The target is a 4Fe-4S binding protein from Eubacteriales.

Target sequence: MEKKKKKNPLFDYKVCIACGVCYQACPTSCIQLSKTDLDRYKKAYPKVEKNEACISCGICSKVCPIDAIAMIEE

Starting minibinder sequence: SMKVDFLKDTFKIAAKNMKKNNDGVSQKDVKKAFDDFVDGVKDADGDEKKIDKPAKKVAKSMVKIMPDLEKEKLRKGFMKYALKIMNP

A model of the two together, with the target as the first chain:
């Protein structure tokens, strides 16, 4: 029986409004928010810090209110 | 409707978090922009053609708040999400 391939969230930071909804919705808390110096509006961008905790559920993509997250097979 | 209430709740959370987690973000301004968008989505009642104008407006507001965002991608993202919720 083939092992099911893992899907990871891909964040489009040109679209991301830094709302953190994906961070709050993640059931395994594998997403963290990190501020950047993108400009004078230092945004708390989401990223996966604990990839091994990601269960490929896609909840982060589904709840993103601006569709900035795609689930990409690796 | 339950669908419109879900949109309202999601965007209310988003506005609160944007203020909490980012420097220089006015929760009042963001909330106003999101409330206007949800009203527009409610009026459109799932008609994609009618969502374009409210989506352009909220995208313009977001670029004013966060200048590095791409307005056209924001417009499409807001439209796609609203249609997903209203027309599951």
């Amino acid at each position: 029986m083939e092992k099911k391939k893992k899907k990871n969230p891909l964040f489009d930071y040109k679209v991301c409004i830094a709302c953190g909804v994906c961070y709050q919705a993640c059931p395994t808390s594998c997403i963290q928010l990190s501020k950047t110096d993108l400009d004078r509006y230092k945004k708390a961008y989401p990223k996966v810090e604990k990839n091994e905790a990601c269960i490929s559920c896609g909840i982060c993509s589904k709840v993103c209110p601006i569709d900035a997250i795609a689930m990409i097979e690796e | 409707s339950m669908k419109v209430d879900f949109l309202k709740d999601t965007f209310k959370i988003a506005a609160k978090n944007m203020k909490k987690n980012n420097d220089g973000v006015s929760q009042k301004d963001v909330k106003k922009a999101f409330d206007d968008f949800v009203d527009g989505v409610k009026d459109a009642d799932g008609d994609e053609k009618k969502i374009d104008k409210p989506a352009k407006k909220v995208a313009k507001s977001m670029v004013k708040i966060m200048p590095d965002l791409e307005k056209e991608k924001l417009r499409k993202g807001f439209m796609k999400y609203a249609l997903k919720i209203m027309n599951p």

All structures and binding effects here are computational predictions, with no experimental measurement behind them.

The first candidate makes the change K80Y in binder helix 4, where the lysine lies against target D67 and forms a salt bridge with it. The change is predicted to be harmful, so the starting design remains the parent. The binder adopts a different pose, with Y80 hydrogen-bonding to target Y23 and touching S29. Losing the link to D67 may contribute, but the shift obscures the cause.

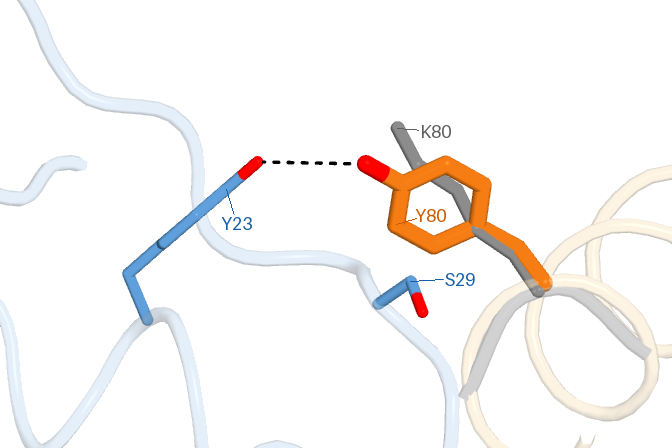
K80Y near target Y23 and S29, with the old binder laid onto the new pose, the old side chain gray, the new one orange and target residues blue. Each close-up shows one of several predicted models, with close polar atoms joined by dashes; only those that persist from model to model count as bonds in the text.

The next candidate combines I65Y in helix 3 with Y81F in helix 4. I65 grazes target Y41, while Y81 rests on target C64 and P65. The pair is superior by the score and becomes the parent. F81 adds target V63 to its contacts, Y65 only brushes target Y41 and K43, and binder D68 leaves the like-charged target D39. A better nonpolar fit or less repulsion could explain the gain, but neither change can be credited alone.

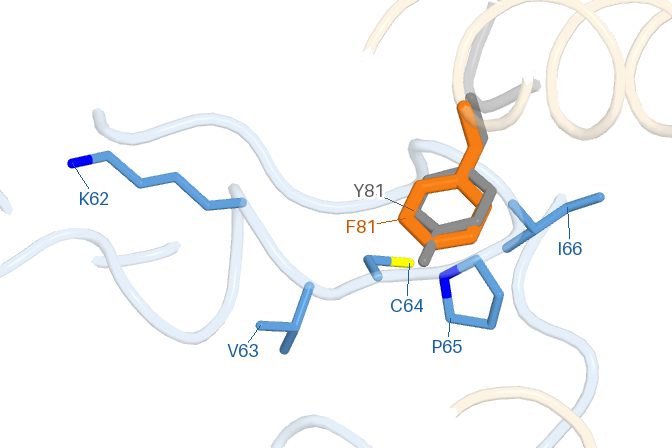
Y81F beside target V63, C64 and P65.

P67D puts an acid in the binder loop after helix 3, where proline lightly touches target Y41. It is predicted to be very harmful and is dropped. No reliable pose emerges. Proline may hold the loop in shape, and aspartate may also be repelled by target D39.

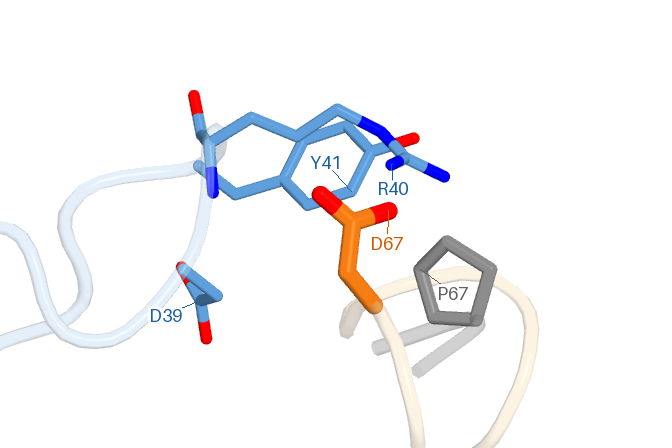
P67D laid onto the parent's pose, near target D39, R40 and Y41.

F11L and F81I replace two aromatic rings with aliphatic side chains. F11, in helix 1, sits on target P65, and F81 covers target V63, C64 and P65. This candidate is inferior by the score, and the parent stays. L11 still meets P65, while I81 shifts to target P65, I66 and D67. Rings may cover this patch better, though the two effects are not separated.

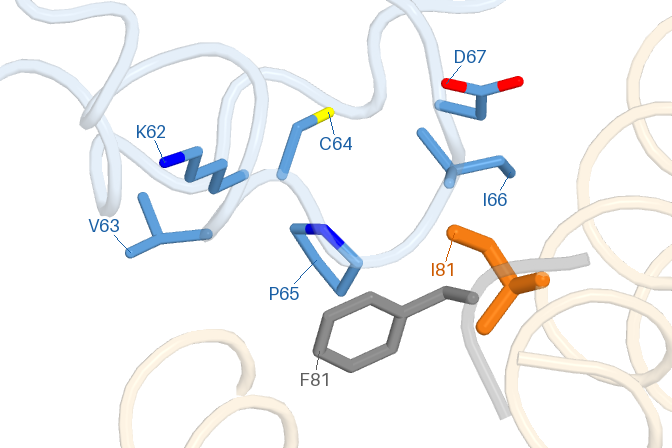
F81I along the target stretch from K62 to D67.

K80S shortens the binder lysine that pairs with target D67. The change is predicted to be harmless, but offers no clear gain and is not kept. S80 still touches D67 and now hydrogen-bonds to it, suggesting that a small polar group can stand in for the salt bridge.

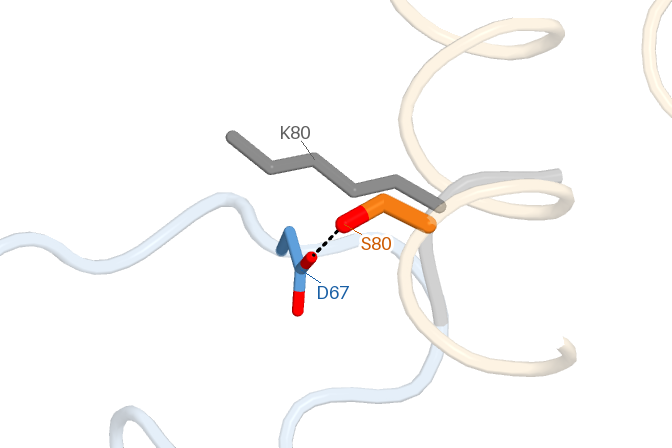
K80S next to target D67.

In helix 1, M18F replaces a methionine lying against target C19. By the score, the candidate is inferior to the parent and is set aside. F18 contacts target I17 instead, and binder M66 loses its contact with target A18. A rigid ring probably fits this target loop less readily than a flexible chain.

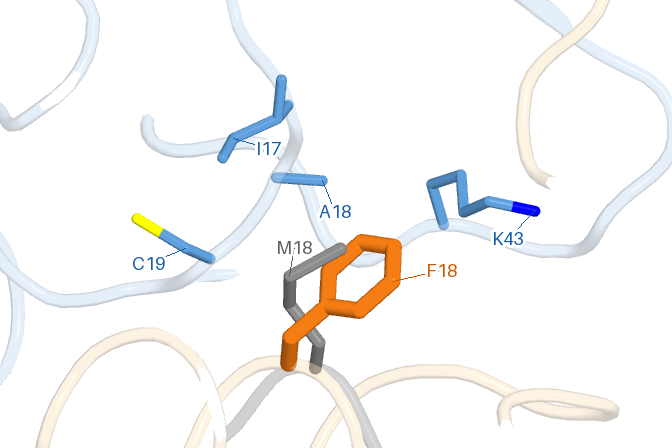
M18F among target I17, A18, C19 and K43.

M18F is then paired with M66I. In the parent, M18 touches target C19, and the loop residue M66 touches target I17, A18 and K43. The combination is predicted to be very harmful and is discarded. The binder cannot be placed with confidence. Branching near the backbone at position 66 may add to the cost of F18, but M66I is not tested alone.

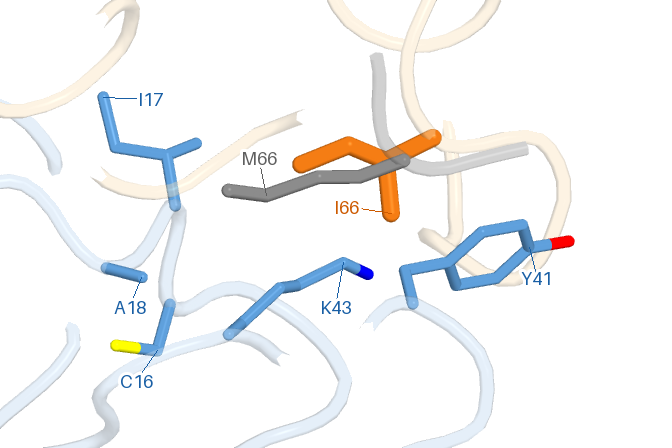
M66I with target I17, A18 and K43.

N22M alters the binder loop after helix 1, where asparagine hydrogen-bonds to the backbone of target A18 and A44 and leans on K43. The score is about level, so the parent is retained. M22 keeps only the K43 contact, but binder N21 gains a hydrogen bond to the backbone of target A18, which may offset the loss.

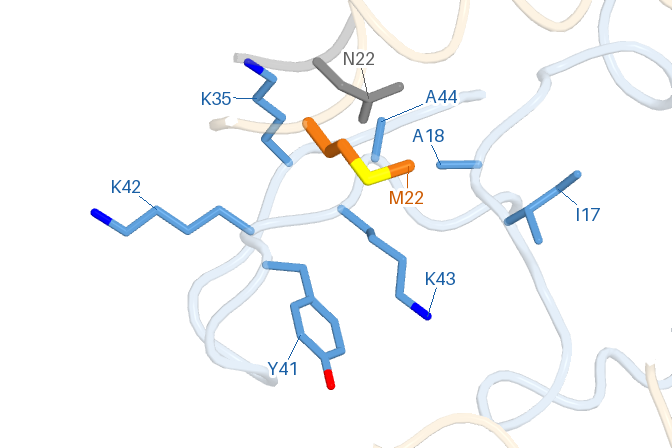
N22M near target A18, K43 and A44.

M66Y places a tyrosine where binder methionine meets target I17, A18 and K43. The change is predicted to be helpful and is carried forward. Y66 stays against I17 and K43 and adds a hydrogen bond to the I17 backbone, while binder M18 regains contact with that residue. Tyrosine likely suits the site by offering both a broad packing surface and a polar partner for exposed backbone.

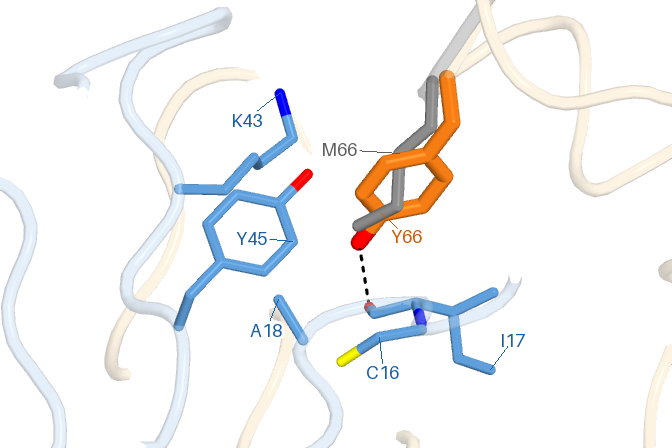
M66Y with target I17, A18, K43 and Y45.

L74I and K84M come together in helix 4. L74 rests on target V15 and I66. K84 hydrogen-bonds to the backbone of target S61 and K62, lies along K62 and forms a salt bridge with target D67. The candidate is far inferior by the score and is not adopted. It has no dependable pose. Methionine cannot supply lysine's polar bonds, and isoleucine may fit the nonpolar patch poorly, so either could be responsible.

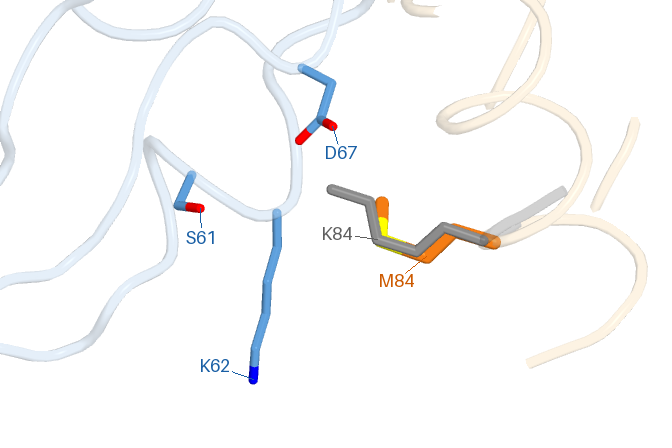
K84M near target S61, K62 and D67.

M62A trims a helix 3 side chain that now only skims target I17. It is predicted to be harmful, and M62 stays. A62 makes no lasting contact with the target. So small a contact loss hardly explains the result; methionine may also support the binder's own fold.

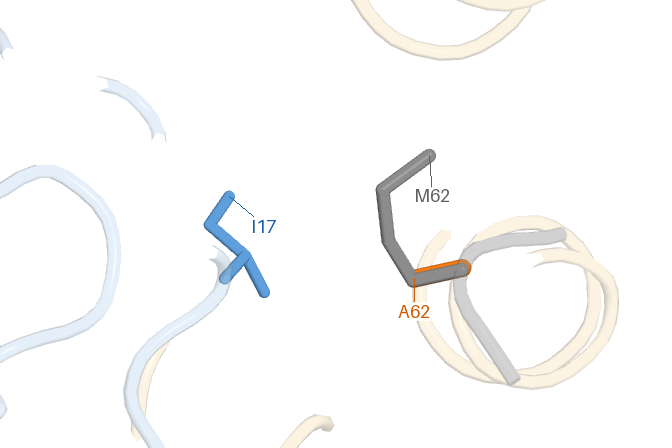
M62A beside target I17.

The following candidate carries F11V and P67L, at binder positions that sit against target P65 and Y41, respectively. Together they are predicted to be very harmful, leaving the parent in place. The complex has no trustworthy arrangement. Reduced reach at position 11 and a looser loop at 67 are both plausible causes.

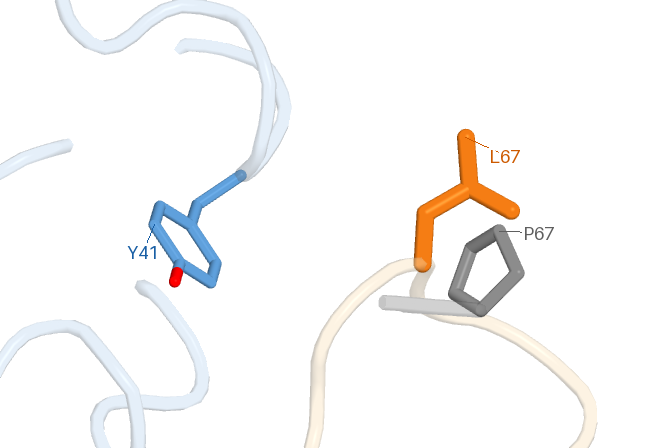
P67L beside target Y41.

I13L and Y65F affect two marginal contacts: I13 in helix 1 grazes target C19, V21 and Q24, and Y65 grazes target Y41 and K43. The pair is inferior by the score and is dropped. L13 settles more fully against V21 and Q24, while F65 only brushes Y41. These contacts do not clearly account for the decline.

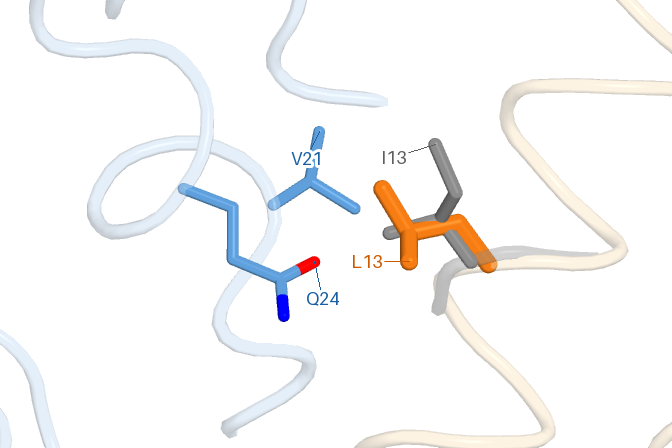
I13L with target V21 and Q24.

F11S swaps the binder ring on target P65 for a small polar side chain. The result is far inferior to the parent by the score, so F11 remains. No convincing pose is found. This single change suggests that nonpolar bulk matters here, for covering P65, supporting helix 1, or both.

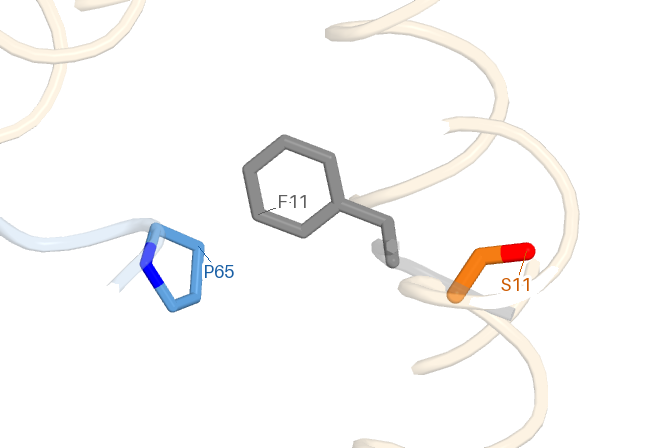
F11S next to target P65.

K19G removes a helix 1 side chain that has no regular contact with the target. It is predicted to be helpful, and this candidate becomes the parent. G19 has no regular contact either, but binder N21 gains a backbone hydrogen bond with target K35, and binder V25 meets target K43. Glycine may let the end of the helix and the following loop settle closer to the target.

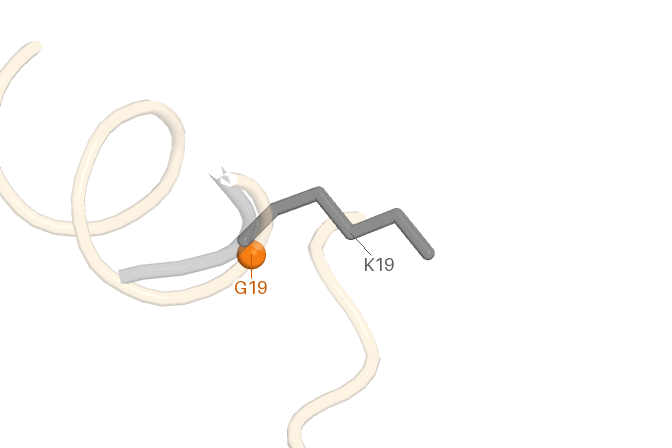
K19G, with no target residue close enough to be drawn.

M18R introduces a charge where binder methionine lies on target I17 and C19. The change is predicted to be very harmful and is rejected. The binder's placement becomes uncertain. Arginine is probably costly to bury against this nonpolar surface, and target K43 nearby shares its charge.

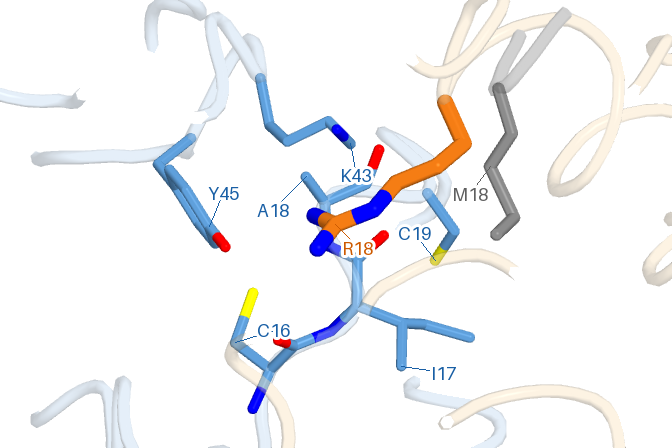
M18R laid onto the parent's pose, near target I17, C19 and K43.

Y66M restores the original binder residue where tyrosine touches target I17 and K43 and bonds to the I17 backbone. By the score this is inferior, and Y66 is kept. M66 holds only the packing against I17, while binder N21 and D23 lose their bonds to target K35 and K42, respectively. Tyrosine may therefore help position neighboring contacts as well as making its own.

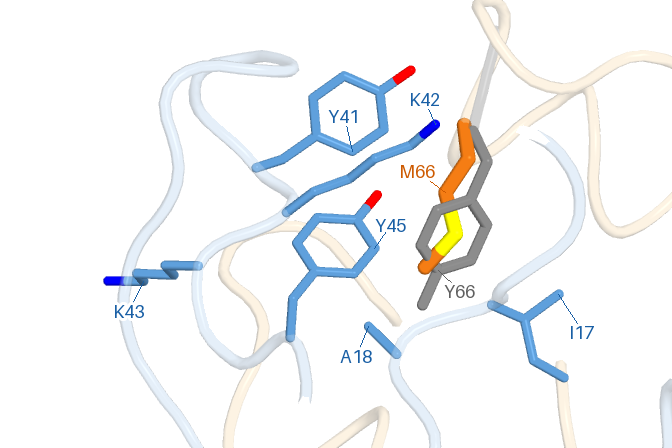
Y66M among target I17, K42 and K43.

F11V now appears alone, shrinking the binder side chain that covers target P65. It is predicted to be harmful, and the parent stands. V11 has no persistent target contact, binder T10 loses target P65, and binder F81 loses target V63. Valine seems too short to fill the space despite being nonpolar.

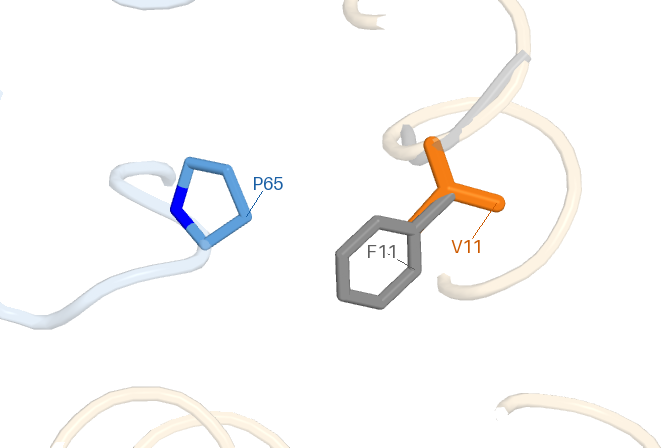
F11V beside target P65.

The best design overall carries K19G, I65Y, M66Y and Y81F. It is far superior to the start by the score, and its interface is predicted with confidence.

Final sequence: SMKVDFLKDTFKIAAKNMGKNNDGVSQKDVKKAFDDFVDGVKDADGDEKKIDKPAKKVAKSMVKYYPDLEKEKLRKGFMKFALKIMNP

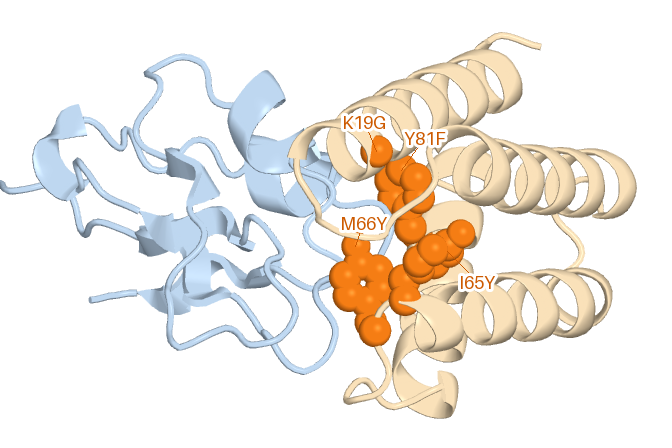
The final complex, with the target pale blue, the binder pale orange and side chains that differ from the start as orange spheres.

The predictions favor a binder that covers two largely nonpolar target patches. Around target I17 and C19, they favor flexible methionine at binder position 18 and tyrosine at 66, which both packs and bonds to the backbone. Around target V63 to I66, they favor a large nonpolar ring at binder position 11, accompanied by L74, F78 and F81. Support for L74 and F81 comes only from paired changes, and F78 is untested.

Polar contacts surround these patches, many to the target's backbone, from binder N17, N21, N22, D23 and K84. Some have latitude: position 22 tolerates methionine, and position 80, facing target D67, tolerates serine but not tyrosine. Binder residues with little or no direct contact also count, with glycine favored at 19, methionine at 62 and proline at 67, probably for the shape they give the binder.

The predictions argue against small side chains at binder position 11, phenylalanine or arginine at 18, aspartate at 67, and the combination of L74I with K84M.